# Varying a minibinder against peptide deformylase

The target is a peptide deformylase from the Patescibacteria group: MAIRKIVTEGDPVLRTRTREIDTSELKGGGLATLVDDMIETMRSAQGVGLAAPQIGEGIRLFVAETPDGPIALANAEIVKRSRKTVRDEEGCLSIPGKFDRVTRAKSVTIRARMISGEPIEFTAHDFFARVIQHEIDHLDGILFVDRLNGPEK

The starting design is a 91-residue minibinder: MDFFNGRPFSAWLVAVHLKLLLQELRKEGKEDQAKAVEEALAKIKAIGPSKISADEIKEILEKELAKLSPKDRKELREEFKNILKNFGVEF

Predicted complex (target, then binder):
Amino acid sequence: MAIRKIVTEGDPVLRTRTREIDTSELKGGGLATLVDDMIETMRSAQGVGLAAPQIGEGIRLFVAETPDGPIALANAEIVKRSRKTVRDEEGCLSIPGKFDRVTRAKSVTIRARMISGEPIEFTAHDFFARVIQHEIDHLDGILFVDRLNGPEK
Amino acid sequence: MDFFNGRPFSAWLVAVHLKLLLQELRKEGKEDQAKAVEEALAKIKAIGPSKISADEIKEILEKELAKLSPKDRKELREEFKNILKNFGVEF
């Protein structure tokens, strides 16, 4: 388990759409070390979510804290968004010291893979929904500062 | 996503911090305190972190503290105070 370097705004990897993770990469535990490193890196930086591009890995993977422990989601996509939105502050480990208000859907339904390869689908609400939307944006090369004065996500 | 002090109350984040505290208490062998945190966390999750109020969380934490020896109660209360202080909530 190792702390990875968190890349900061300006690094091209933060602006490139990540690639899908092949099912063969998931099976057999091939991502287990990376996920452990990402969780440790997130916690060391006192974050509540971390996407793979933030440590220089251009794949569709993120980790987040939950009340049941950390989760790791591969190939996550939002398949449903609530009409209701919430405007609240966000920060990003790749843009240190900057916090500003972002409008997000109040609830989102996520389809993804566990790193074991098992499919998962669930609905997240409120703060957890915000974290997930923030991390999925990273997978698409979108930073929260794009959503302050810009068009929809 | 970055965490910061002084953000509005989030029962979800309180629950995350209680989970982390539970793990630390178990590593330290503080089983009575760990059980109290585990039961508090279970009650918070049963109500739903999106629905539960700060006052309801405080009530749950107080009820679990009451089950502990005076020494353990004092120690764990300080941990709960530290967690809630991050959200501007007095305990």

The binder's N-terminus occupies a target pocket lined by V48, E90, F127, R130, V131 and H134. Its first helix lies across target T66, P67, F127 and F128, and the target's acidic D68, D88 and E89 border the site. All structures and binding outcomes here are computed rather than measured.

Each round mutates the current lead, the best design so far, which is initially the starting design. Mutations always name binder residues.

## Round 1: R7H and W12L

Binder R7, in the N-terminal loop, touches target F127, while W12, in helix 1, contacts target T66, P67, F127 and F128. Once both mutations are introduced, the predicted interaction weakens sharply. The variant cannot be placed reliably on the target. Leucine may be too small to span the surface that tryptophan covers, though R7H could also contribute.

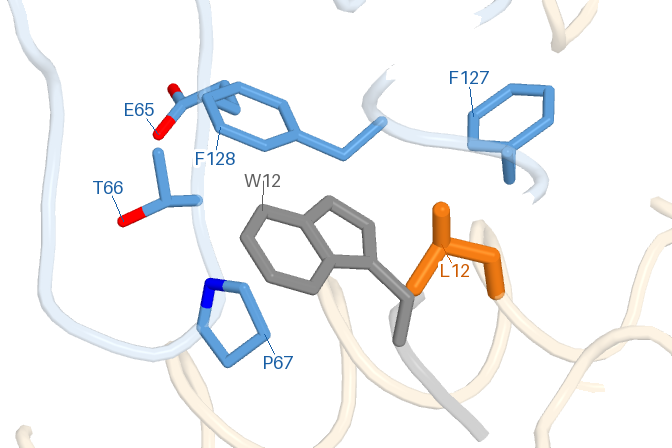
W12L is shown with the old side chain gray, the new one orange, and target P67, F127 and F128 blue. Each close-up shows one of several predicted models, with close polar atoms joined by dashes; the description keeps to bonds found in a majority of the models.

## Round 2: F3Y and V16A

Binder loop residue F3 makes a backbone hydrogen bond with target Q46, and V16, in helix 1, rests against target E65, T66 and P67. Predicted affinity is severely compromised. No dependable binding geometry emerges. Alanine plausibly leaves a gap beneath the helix, but its effect cannot be separated from that of tyrosine's added hydroxyl.

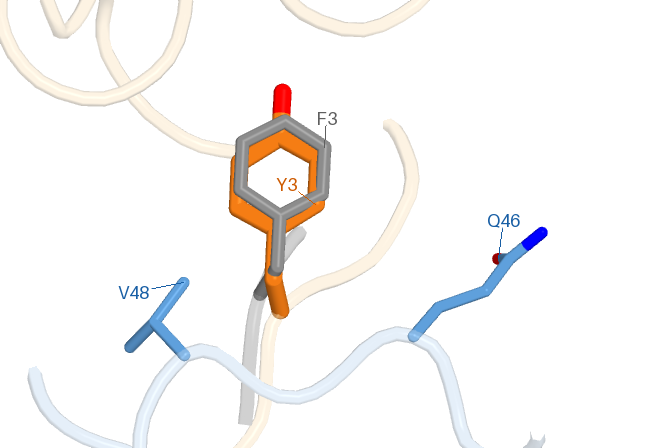
F3Y is shown beside target Q46 and V48.

## Round 3: L13F and K19I

In binder helix 1, L13 contacts target F127, and K19 lies against target P67 and D68. Following these mutations, the target is expected to be bound far less well than by the current lead. The new contacts are uncertain. Phenylalanine may crowd target F127, and isoleucine removes a positive charge near target D68.

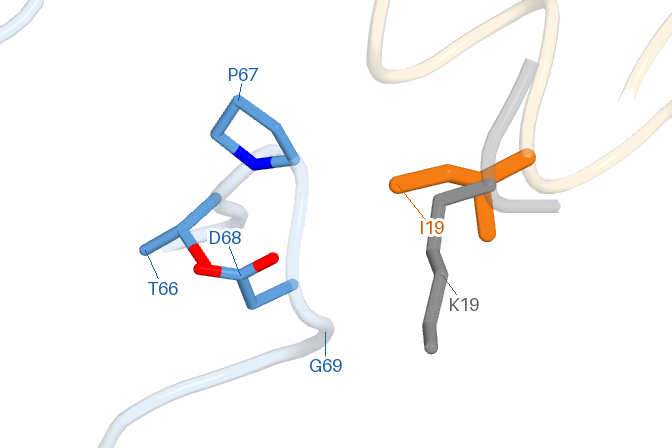
K19I is shown with target residues T66 to G69.

## Round 4: W12E and V16N

Binder W12 and V16, a helical turn apart, both cover target T66 and P67. With these mutations, the binder is predicted to grip the target much more weakly. Its position is unresolved, but burying charged or polar groups in place of hydrophobic ones probably costs favorable interactions with water.

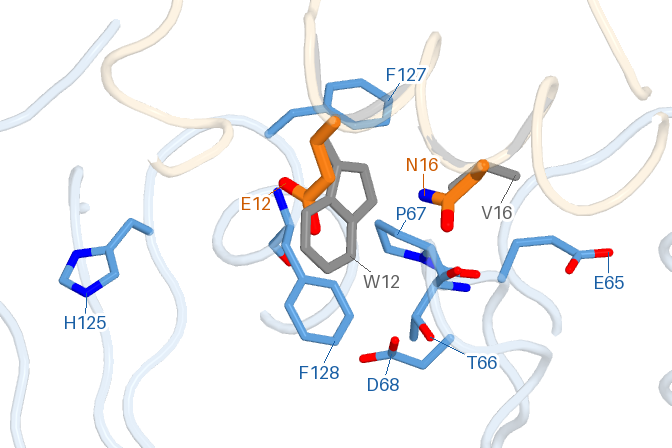
W12E and V16N are laid onto the earlier design's pose, near target T66, P67, F127 and F128.

## Round 5: A15L and L20E

In binder helix 1, A15 sits against target P67, and L20 grazes target R43. Computed affinity for the target worsens, and no clear bound arrangement is found. Glutamate could in principle pair with the arginine, but any such benefit may be outweighed by extra bulk at position 15.

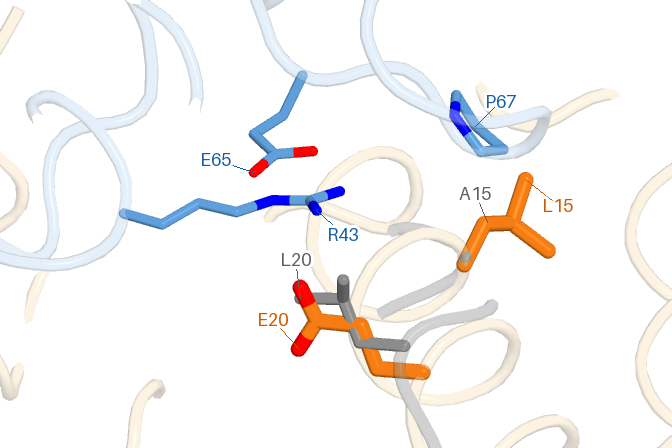
A15L and L20E are shown with target R43, E65 and P67.

## Round 6: A15I

Binder A15, whose methyl group meets target P67, now changes alone. Once isoleucine is introduced, the modelled interaction weakens greatly. Although no trustworthy complex results, this suggests that there is little room between helix and proline. Isoleucine's branch next to the backbone may be especially awkward.

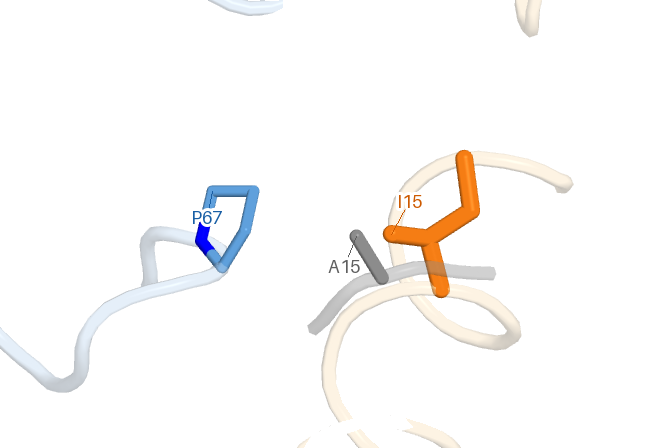
A15I is shown beside target P67.

## Round 7: A15F and S50Y

Binder A15 faces target P67, while loop residue S50 hydrogen-bonds to target D126. Predicted affinity for this variant falls steeply, and its placement is uncertain. Crowding at position 15 would fit the previous rounds, although tyrosine may also be too large for the serine's place.

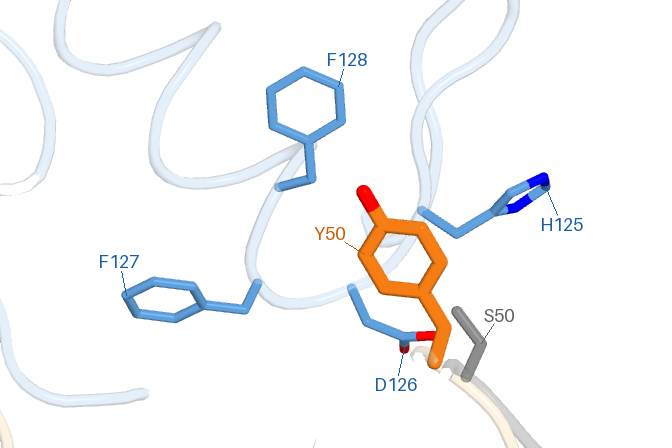
S50Y is laid onto the earlier design's pose, near target residues H125 to F128.

## Round 8: V16F and S50R

Binder V16 contacts target E65, T66 and P67, and binder S50 bonds to target D126. Following these mutations, binding is expected to be much poorer than with the current lead. The contacts cannot be assigned. Since pairs containing either alanine or phenylalanine at position 16 fare badly, valine may be about the size that fits, though neither round isolates it.

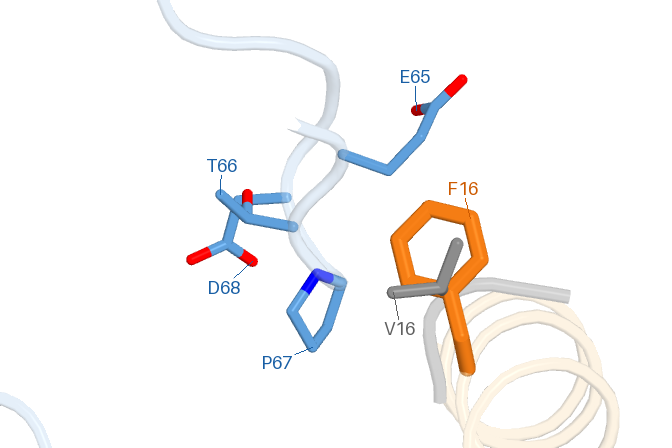
V16F is shown with target residues E65 to D68.

## Round 9: L41S

Binder L41, in helix 2, only brushes target P67. With serine here, the binder's predicted grip loosens, and its docking becomes uncertain. So slight a contact hardly explains the loss. The leucine may instead help hold the binder's own helices together.

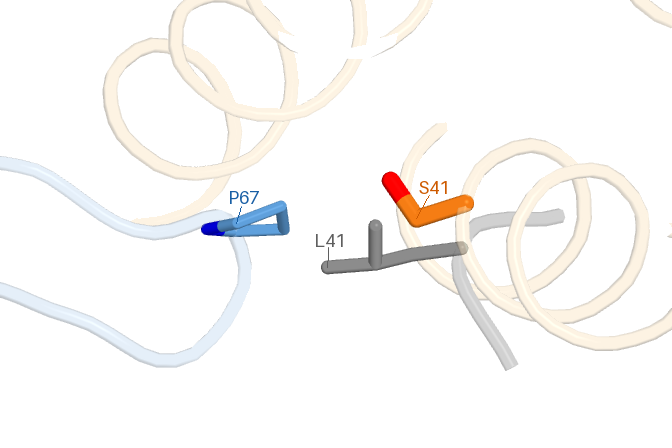
L41S is shown near target P67.

## Round 10: R7M and K45L

Binder R7 touches target F127, while K45, in helix 2, contacts target P67 and forms a salt bridge with target D68. Computed affinity declines, with no reliable complex to inspect. Both mutations remove positive charge, which probably suits this acidic surface poorly.

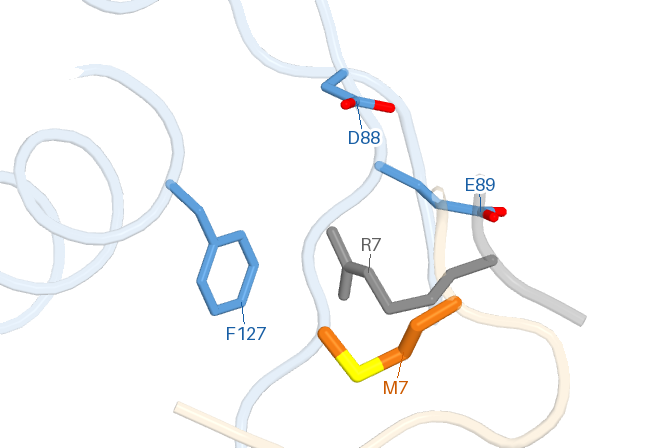
R7M is shown with target D88, E89 and F127.

## Round 11: F3A and K19T

Binder F3 bonds through its backbone to target Q46, and binder K19 lies along target P67 and D68. Once these mutations are introduced, the predicted interaction persists essentially unaltered, so the starting design remains the current lead.

Binder A3 keeps the backbone bond and nestles against target G47 and V48, while T19 hydrogen-bonds to the backbone of target P67. The ring at position 3 therefore seems dispensable, although the two mutations could be offsetting each other.

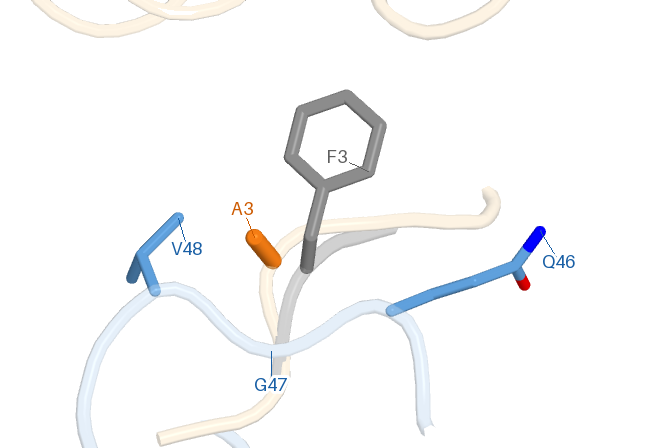
F3A is shown beside target Q46, G47 and V48.

## Round 12: M1F and F4R

Binder M1 fills the pocket, its backbone hydrogen-bonding to target V48, G49 and E135. Binder F4, in the same loop, touches target E89 and F99. Predicted affinity improves, and this variant becomes the current lead.

Binder F1 retains methionine's pocket contacts and backbone bonds. R4 still touches target F99 and now forms a salt bridge with target E89, while binder R7 gains one with target D88. Better charge pairing is a likely contributor, and the rigid ring may fill the pocket more snugly, but neither mutation can be credited alone.

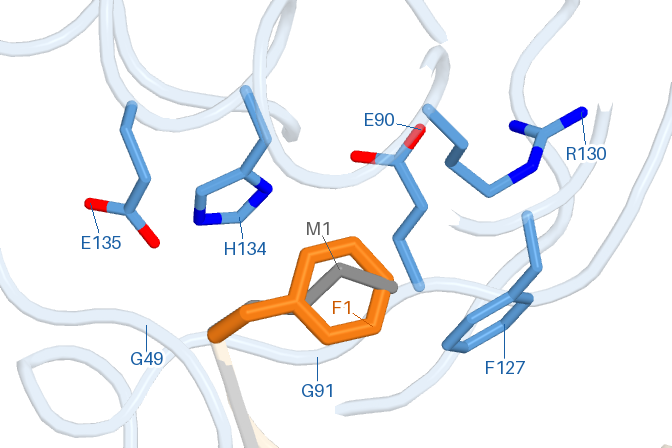
M1F is shown among target G49, E90, F127, R130, H134 and E135.

## Round 13: K19R

Binder K19 reaches from helix 1 to target P67 and D68. Following its replacement with arginine, the target is expected to be bound better than by the current lead, and the mutation is carried forward.

Binder R19 rests against target P67, and binder F1 gains a contact with target G49. No new salt bridge appears, so the contacts do not clearly explain the gain. Arginine's longer reach and flat guanidinium group may suit this target loop while preserving the positive charge.

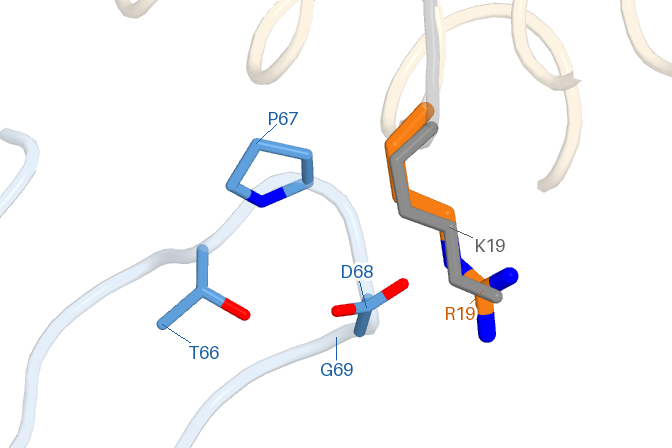
K19R is shown with target T66, P67, D68 and G69.

## Round 14: D2Q and S10N

Binder D2 makes a backbone hydrogen bond with target G91 and contacts target G91, C92, L93 and F99. Binder S10, just before helix 1, skims target F127. With these mutations, the binder is predicted to grip the target better, and both join the current lead.

Binder Q2 keeps aspartate's contacts, and N10 settles against target F127. Elsewhere, binder R19 gains contact with target D68, while F1 loses its packing against target G49 and S50 its hydrogen bond to target D126. Neutral glutamine is probably easier to bury than aspartate, and asparagine may cover more of the target's ring, but their shares are unknown.

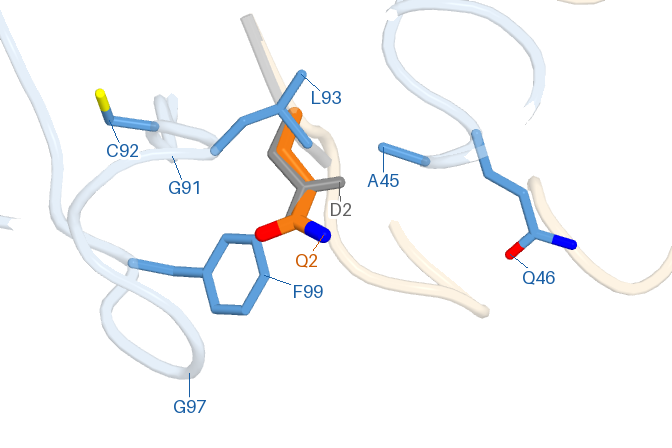
D2Q is shown with target G91, C92, L93 and F99.

## Round 15: Q23E and P49Y

Binder Q23, in helix 1, hydrogen-bonds to target R43, whereas loop residue P49 makes no lasting contact with the target. Computed affinity improves, and both mutations are kept.

Binder E23 forms a salt bridge with target R43. Y49 now lies against target P67, which binder K45 no longer touches. The gain may come from turning a neutral hydrogen bond into a charge pair, from setting an aromatic ring against proline, or from both.

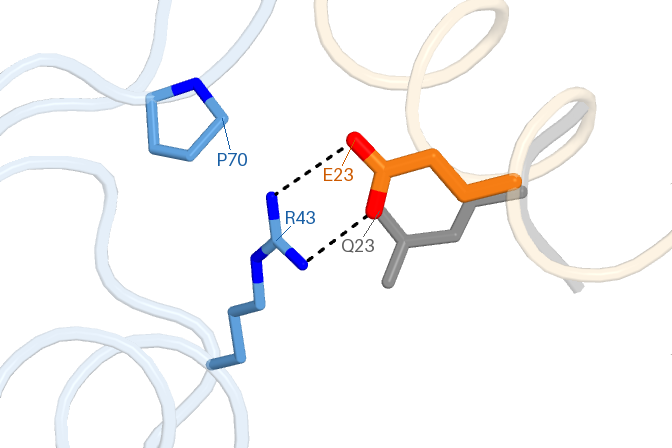
Q23E is shown with target R43 and P70.

## The resulting design

The best design overall carries M1F, D2Q, F4R, S10N, K19R, Q23E and P49Y. Its interface is modelled with confidence, and it is predicted to bind far better than the starting design.

Its sequence is: FQFRNGRPFNAWLVAVHLRLLLEELRKEGKEDQAKAVEEALAKIKAIGYSKISADEIKEILEKELAKLSPKDRKELREEFKNILKNFGVEF

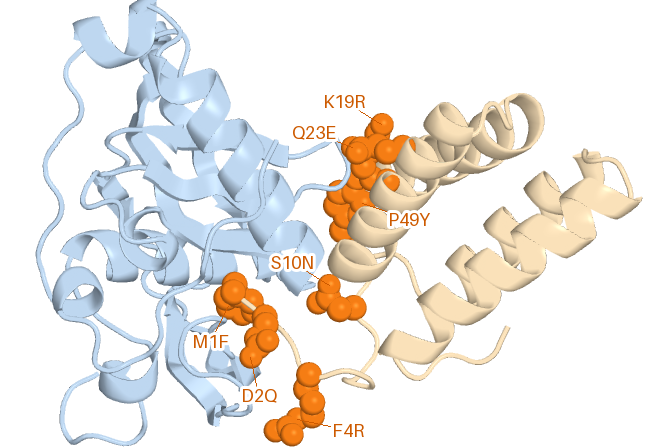
The whole complex is shown with the target pale blue, the binder pale orange and the mutated side chains as orange spheres.

## What the target asks of a binder

At the pocket, the predictions favor an N-terminal segment anchored by backbone hydrogen bonds, with a large hydrophobic residue at binder position 1 and a neutral amide at 2. Position 3 appears to tolerate a small side chain.

Over target P67 and F127, they favor a closely fitted hydrophobic face made of binder W12, L13, A15 and V16, flanked by asparagine at 10 and tyrosine at 49. Around it, they favor complementary charges: binder R4, R7 and K45 opposite target E89, D88 and D68, respectively, and binder E23 opposite target R43. Arginine at binder position 19 is the only gain traced to a single mutation.

The predictions argue most directly against enlarging binder A15 and against replacing L41 with a small polar residue. Paired mutations also caution against shrinking W12, enlarging L13, resizing V16, making that face polar, or removing positive charges beside the target's acidic residues.